Designing a nanobody against an XRE family regulator

A tyrosine sits in a loop at this binding site, the only aromatic residue among leucines, cysteines and charged side chains. It belongs to our target, an XRE family transcriptional regulator from Eubacteriales, and the binder is a nanobody. All structures and outcomes here are computed, with effects judged by comparing predicted interfaces, and none is measured.

Target sequence: MPIRYKVNIIAALKEAGYSTYKLRKEKLLGEATLQKFRNEELVSWDNIATVCQLLCCQPGDLMEYIPEQPHPQEGV

Starting nanobody: EVQLVESGGGLVQAGESLRLSCAASGSDISNLPLGWYRQPPGKQREGVAAIDALGILDYAESVKGRFAISKANAKNTVYLQMNSLRPEDTAVYYCKVFYGLRSYWGQGTQVTVSS

Backbone model:
Amino acid sequence: MPIRYKVNIIAALKEAGYSTYKLRKEKLLGEATLQKFRNEELVSWDNIATVCQLLCCQPGDLMEYIPEQPHPQEGV
Amino acid sequence: EVQLVESGGGLVQAGESLRLSCAASGSDISNLPLGWYRQPPGKQREGVAAIDALGILDYAESVKGRFAISKANAKNTVYLQMNSLRPEDTAVYYCKVFYGLRSYWGQGTQVTVSS
């Protein structure tokens, strides 16, 4: 929950020259992984590393930690 | 930040050749995804040639065998060699570099091919 993508991964890959067709044809990312990106679901670290290689970036460029708003807690 | 300046466009006859250059400044483009795009009159911008982050070349079907993308890393410059030019290659040609999760574009250079 608190780890979220900062960018649309599919859109960034397309902008860098990687259509979903090209990604599958060159066996860089599988359809299941692409579908997880479309749904903003997290993927394996191996898949994040592949994206970082293709986008020439670091994992922190792709995702961020967003803490929930503080909730009142019942103190004991 | 990356700044891109295209040059080498002009008016040529069908069948002739032309070489476009795109000089980059502000960052080293050696391993960045980069490419050439063109916008024909009255049409949307379309991809022409690219070098990806893995160094793999890709070309639009309409230019395969006639155009060649290359780069000179020492000059921080990317090139498009255009051979056997046709009237349908008439367009404004743009270079693009993908850096920092965004695209940087040059101003464009006009290529006009007369029949």

Numbering runs sequentially along each chain, without an antibody scheme. The tyrosine is the target's Y18. At the start, the binder's CDR2 lies against it, CDR1 touches the target's A16 and C56, and CDR3 reaches from the target's E15 to D61. Each round mutates the reference, meaning the best binder so far.

Is there any binding benefit from D52F/L54K/S103N? Yes, a predicted benefit, and this becomes the reference. In CDR2, D52 hydrogen-bonds to the target's Y18 and forms a salt bridge with K22, whereas F52 packs against G17, Y18 and K22. A ring plausibly suits the tyrosine and the lysine's hydrocarbon stem. Binder K54 keeps contact with target Q53 but leaves L28 and L54. In CDR3, N103 still bonds to target E15 and adds its backbone. Binder I56 also settles against target E26 and L28, and binder D58 against K22. No single mutation can claim the gain.

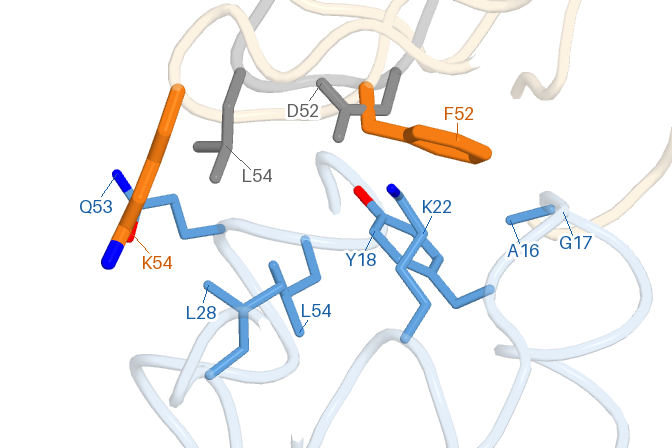
D52F and L54K near target Y18, K22 and Q53, with old side chains gray, new ones orange and target residues blue. Dashes in these pictures mark polar contacts in a single prediction; the discussion ignores those that don't recur across predictions.

How does I56V/L101Y alter recognition of the target? Predicted recognition worsens sharply, and no reliable pose emerges. Valine shortens the CDR2 side chain resting on target E26 and L28. Tyrosine brings a hydroxyl to where CDR3's L101 meets the mostly nonpolar patch of target V7, L55, C57 and D61. Either could be responsible.

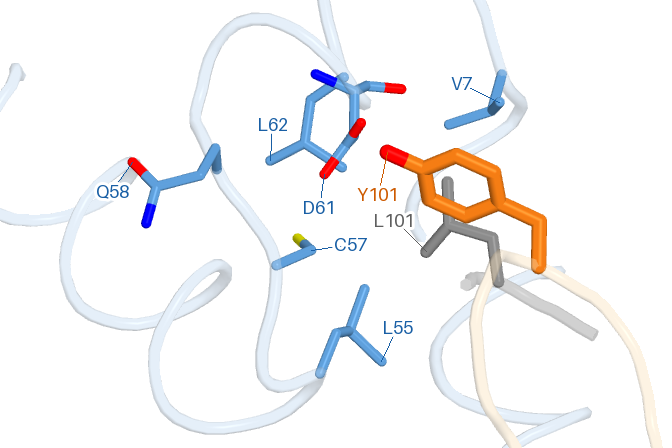
L101Y overlaid on the reference pose, near target V7, L55, C57 and D61.

Does the L32H/L57I variant bind more tightly than the reference? Yes, it is predicted to, and both mutations carry forward. In CDR1, histidine packs on target C56 just as leucine does. In CDR2, L57 only grazes target K22, and I57 has no lasting contact. Binder D58 also stops packing on K22. These contacts do not explain the gain.

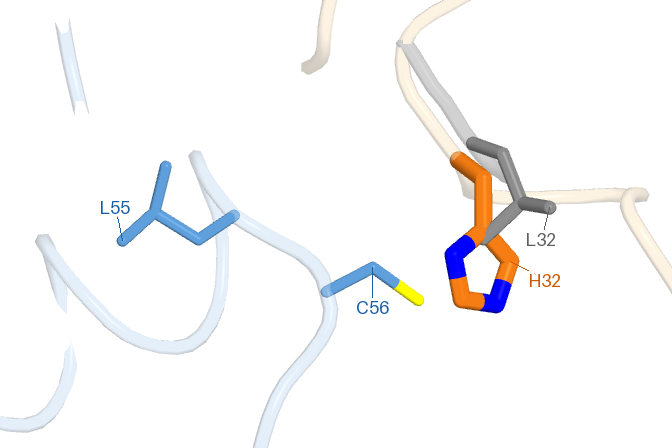
L32H beside target L55 and C56.

After F98Y/L101M, does binding go down or up? It is predicted to stay about level, so the reference stands. In CDR3, Y98 covers target E15, A16 and L55 as phenylalanine does. Flexible M101 keeps the leucine's partners and reaches target L62, while binder N103 loses a hydrogen bond to E15. The nonpolar patch appears to accept a longer side chain.

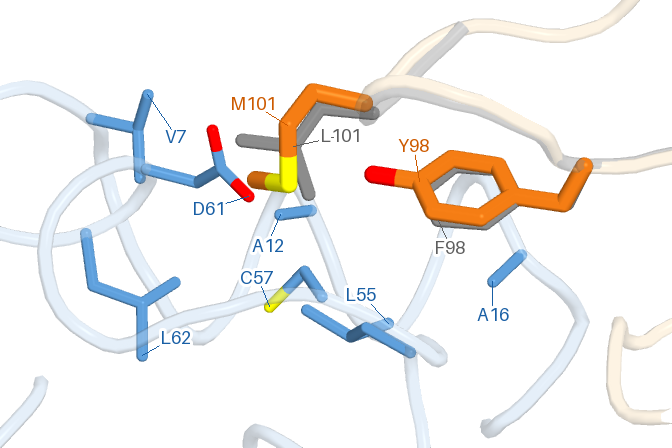
L101M and F98Y among target V7, A16, L55, C57 and L62.

What should F52L/L101F do to complex formation? It is predicted to be largely unaffected, and the reference stays. L52 touches the same target G17, Y18 and K22, suggesting that a nonpolar side chain can serve here without a ring. F101 extends to target A12 and L62, binder K54 bonds to target Q53, and binder D58 packs on K22 again. More contact does not guarantee a better design.

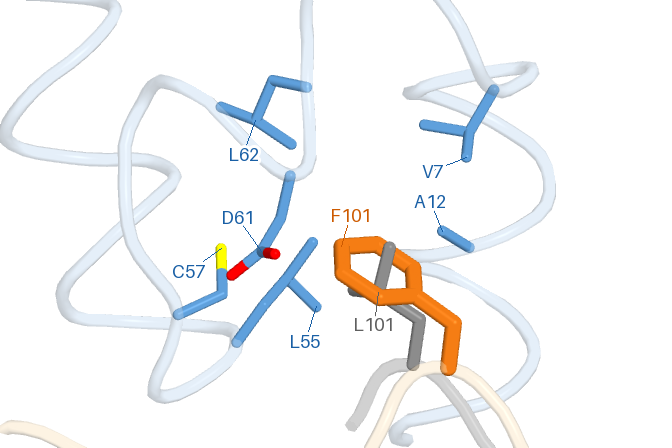
L101F near target V7, A12, L55 and L62.

Is binding worse or better with F52D/I57L/N103S? Much worse, in the prediction. All three restore starting residues. D52 bonds to target Y18 but lies near the like charge of E26, and S103 lacks the bond to E15's backbone. L57 makes no steady contact. Binder A53 loses its backbone bond to Y18, and I56 leaves target E26 and L28. Charge repulsion may be unsettling CDR2.

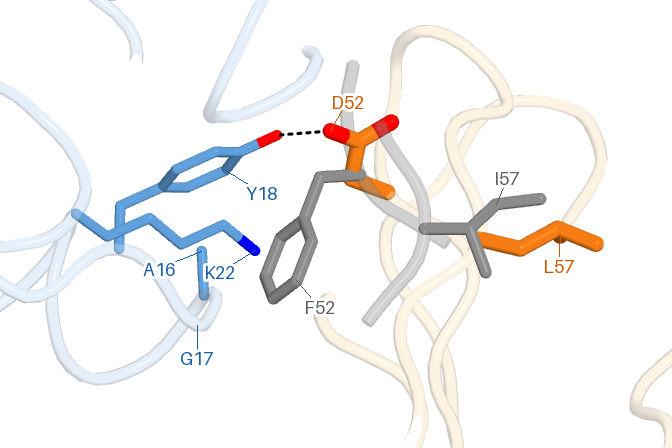
F52D and I57L, with target G17, Y18 and K22.

Does I56N/N103K offer any binding benefit? None: it is a large predicted liability, with no dependable pose. Asparagine puts a polar amide where isoleucine meets target L28. Lysine might seem a natural partner for target E15, but it replaces the short amide that bonds to that residue's side chain and backbone. The two effects cannot be separated.

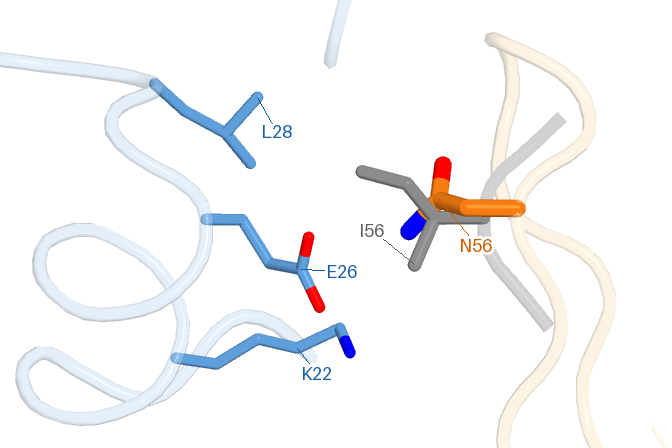
I56N placed on the reference pose, beside target K22, E26 and L28.

How does recognition change with A53P/L101A? It is predicted to deteriorate badly, leaving the binder's placement uncertain. In CDR2, A53 makes a backbone hydrogen bond to target Y18, and proline constrains the backbone and has no amide hydrogen to donate. Alanine at 101 removes most of the side chain covering target V7, L55 and C57. Both are plausible causes.

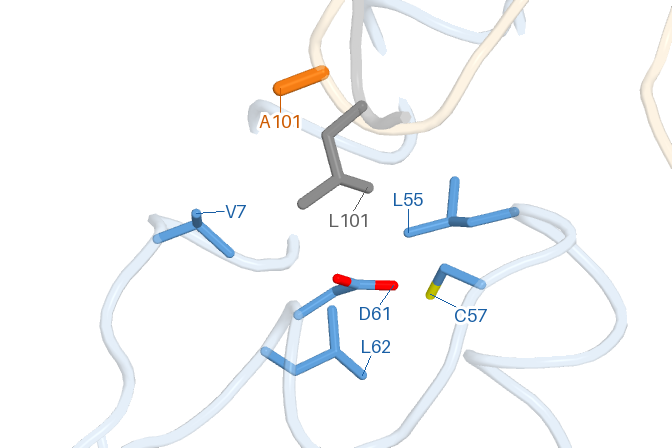
L101A superimposed on the reference pose, near target V7, L55 and C57.

Does H32N/F52D/N103T bind more tightly than the reference? No, predicted binding is far weaker. N32 still touches target C56, and T103 bonds to E15 but not its backbone. Binder K54 gains contact with target L54. As in the previous F52D variant, the aspartate approaches target E26 while binder I56 loses E26 and L28, which strengthens the suspicion that acid is unwelcome here.

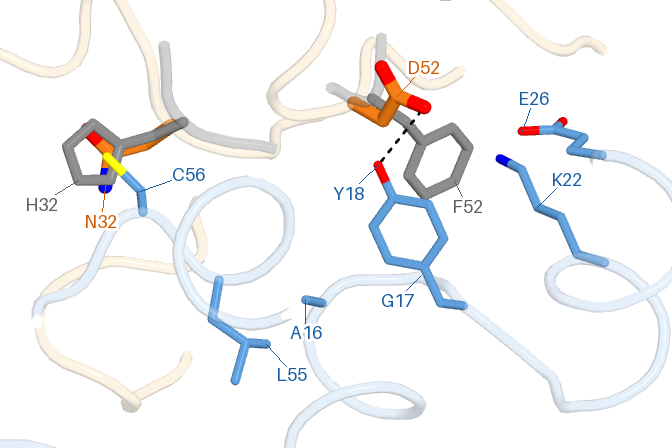
F52D and H32N, with target Y18, K22, E26 and C56.

Which way does binding move after P33V/N103Y? Steeply down, as modelled. In CDR1, P33 touches target A16 and Y18, while valine keeps only Y18. Y103 packs on target E15 and A16 and bonds to their backbones, but gives up the bond to the glutamate side chain. Losing that bond, or proline's rigidity, may outweigh the additions.

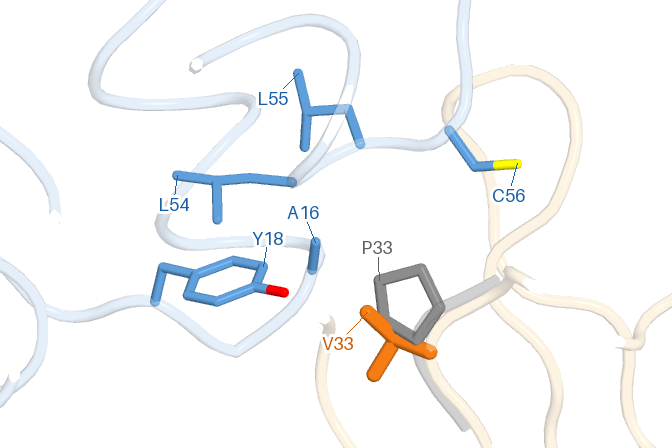
P33V near target A16 and Y18.

What would you predict for complex formation with P33R/F52V/N103K? It is predicted to be strongly disfavoured, and no convincing pose is found. Arginine puts a long, charged chain in proline's place against target A16 and Y18. Valine offers Y18 and K22 less surface, and lysine again displaces the amide at target E15. The blame could lie with any of them.

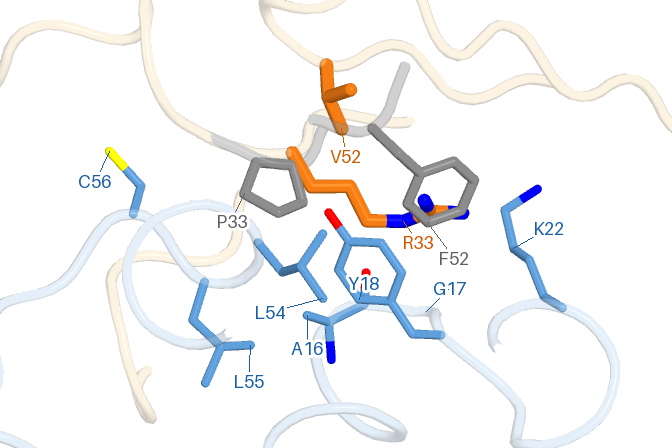
F52V and P33R laid onto the reference pose, near target A16, Y18 and K22.

Does H32L/F52Y/A53D make binding worse or better? Far worse, by prediction. L32 keeps target C56, and Y52 keeps the ring's contacts while bonding to the backbone of target G17. D53 retains the backbone bond to Y18 but turns from target L54 to Q53, forming a hydrogen bond there. Binder K54 loses Q53, and I56 loses target L28. The new polar bonds may come at the expense of CDR2 packing.

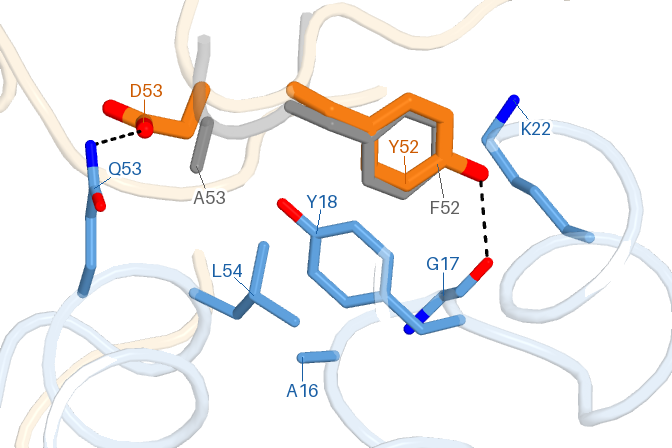
F52Y and A53D, with target G17, Y18, Q53 and L54.

Is anything gained in binding from A53K/I56S/L101Q? No, the predicted loss is large, and the binder finds no trustworthy position. Each mutation puts a charged or polar group in place of a hydrocarbon resting on a target leucine: 53 on L54, 56 on L28 and 101 on L55. Burying such groups is probably costly.

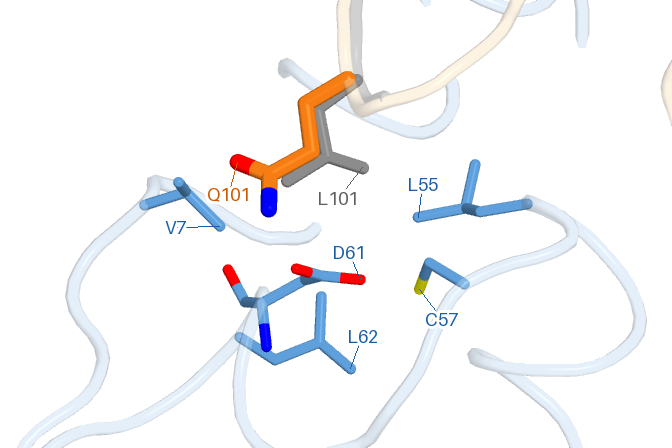
L101Q overlaid on the reference pose, beside target V7, L55 and C57.

What does F52L/I56E do to recognition? Predicted recognition suffers greatly. L52 keeps the phenylalanine's partners, but E56 abandons target L28, bonds to Y18 and sits near the like charge of E26. Binder K54 takes over the backbone bond to Y18 from A53 and touches target L54, while N103 loses E15's backbone. Since F52L is tolerated alongside L101F, the glutamate is the likelier cause.

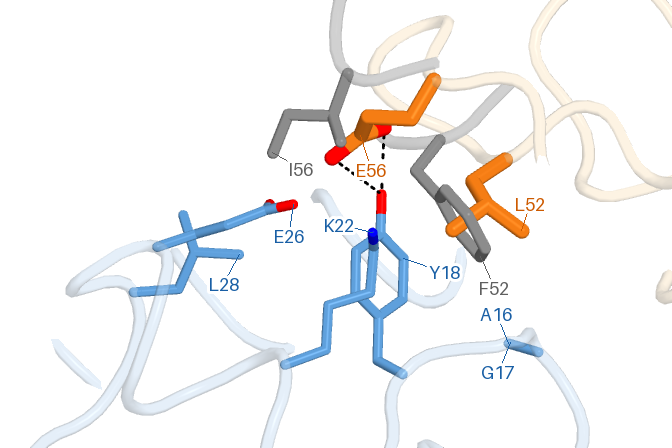
F52L and I56E among target Y18, K22, E26 and L28.

Is the I56S/D58N/N103R variant a tighter binder than the reference? No, it is predicted to be much weaker, without a credible pose. In the reference, CDR2's D58 forms a salt bridge with target K22, though it also lies near E26. Asparagine removes that charge, serine strips nonpolar surface from beside target L28, and arginine replaces the compact amide at E15. Their shares are unknown.

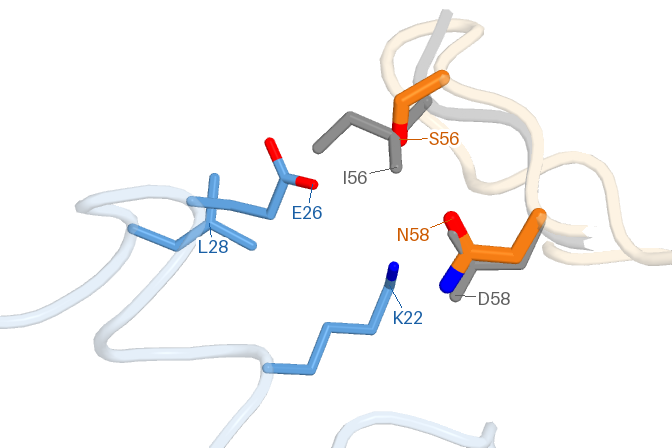
I56S and D58N placed on the reference pose, near target K22, E26 and L28.

Does binding rise or fall after D58Y/F98Y? The prediction is a steep fall, with the pose left unresolved. F98Y is tolerated alongside L101M, where it still covers target E15, A16 and L55. Suspicion therefore rests on D58Y, which swaps the salt bridge to target K22 for a bulky neutral ring.

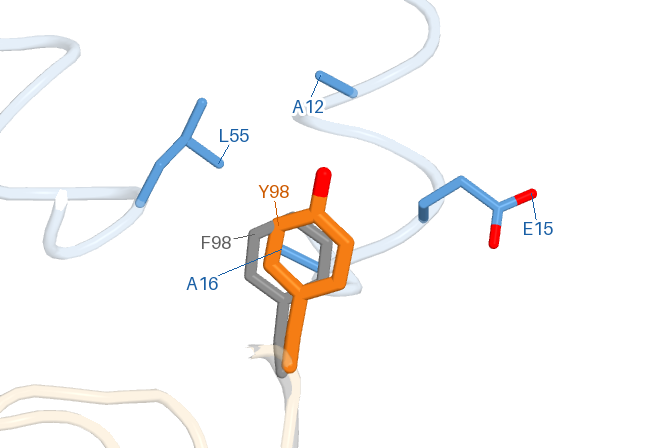
F98Y superimposed on the reference pose, beside target E15, A16 and L55.

How should complex formation respond to F52Y/N103G? It is predicted to be heavily disfavoured, and no pose is reliable. Glycine has no side chain to bond with target E15, while tyrosine adds a hydroxyl near target G17 and Y18. Y52 keeps its contacts in an earlier variant, but that one also fares badly, so neither mutation is cleared.

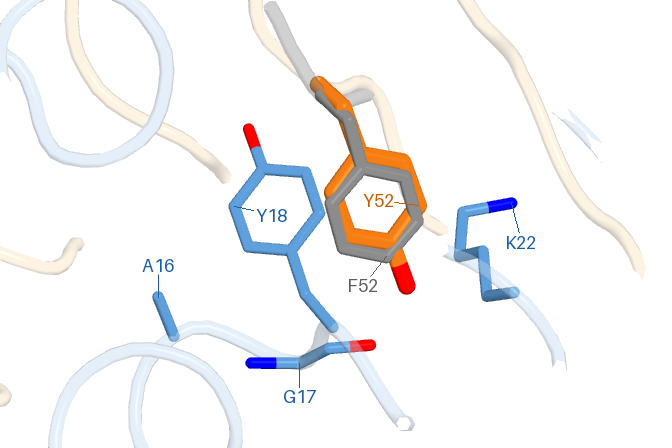
F52Y laid onto the reference pose, near target G17, Y18 and K22.

With N31P/K54N, is binding worse or better? It is predicted to be much worse. In CDR1, P31 packs on target C56, which asparagine only brushes. In this reference, binder K54 lies along target L28 and Q53, whereas the shorter N54 touches only target L54. Binder I56 loses L28 too. Uncovering that leucine may be the cost, though proline could also strain CDR1.

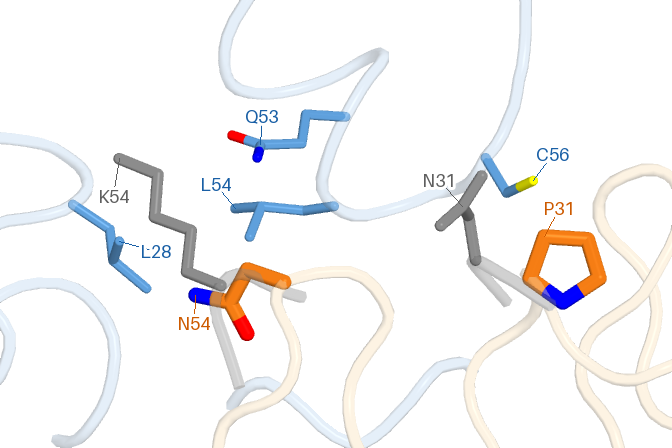
K54N and N31P, with target L28, Q53, L54 and C56.

Does H32F/K96R bring any binding benefit? None, as the pair is a major predicted liability. F32 still packs on target C56. In CDR3, the reference's K96 hardly reaches target E15 and A16, while arginine bonds to both backbones. Binder L101 loses target V7, perhaps because the loop shifts, but the contacts say little about why the drop is so large.

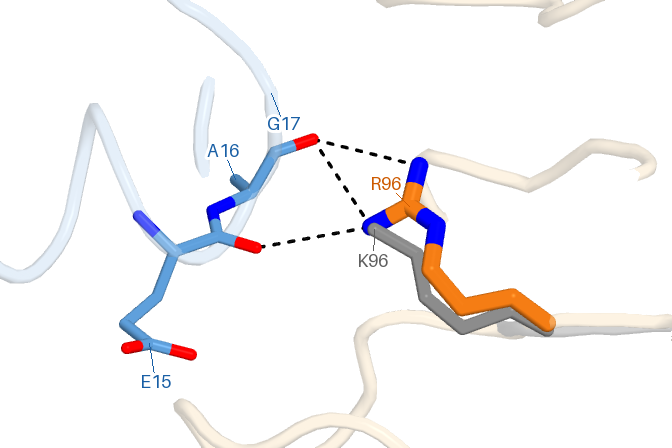
K96R near target E15, A16 and G17.

The best design overall comes from the third round and carries L32H/D52F/L54K/L57I/S103N. It has a confidently modelled interface and is predicted to bind far better than the starting nanobody.

Final nanobody: EVQLVESGGGLVQAGESLRLSCAASGSDISNHPLGWYRQPPGKQREGVAAIFAKGIIDYAESVKGRFAISKANAKNTVYLQMNSLRPEDTAVYYCKVFYGLRNYWGQGTQVTVSS

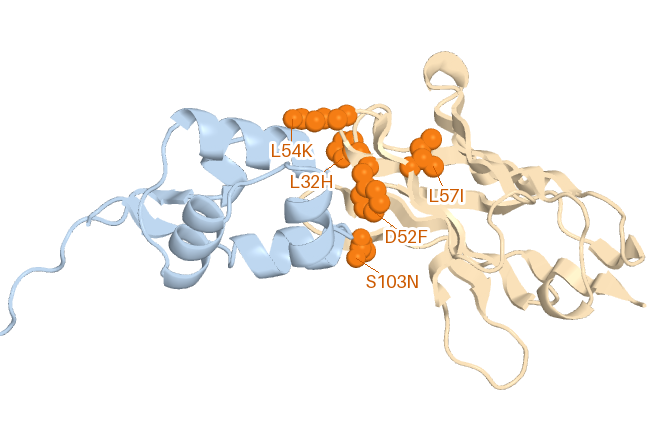
The whole final complex, with the target pale blue, the binder pale orange and side chains that differ from the start as orange spheres.

What does this target want from a binder? Mutations always come in groups here, so each preference is an inference. Around target Y18, the predictions favor phenylalanine or leucine at binder position 52, proline at 33, and a small alanine at 53 with its backbone bond intact. They favor lysine at 54 along target L28 and Q53, isoleucine at 56 against E26 and L28, and aspartate at 58 paired with K22. Histidine at 32, on target C56, and isoleucine at 57 help as a pair for reasons that remain unclear.

In CDR3, the predictions favor phenylalanine or tyrosine at 98 over target A16 and L55, a sizeable nonpolar residue at 101 (leucine, methionine or phenylalanine) on the patch around V7 and C57, and asparagine at 103 to hold E15 by both side chain and backbone. They disfavor acids at 52 or 56 near target E26, small or polar replacements at 56 and 101, and trading established packing for extra hydrogen bonds.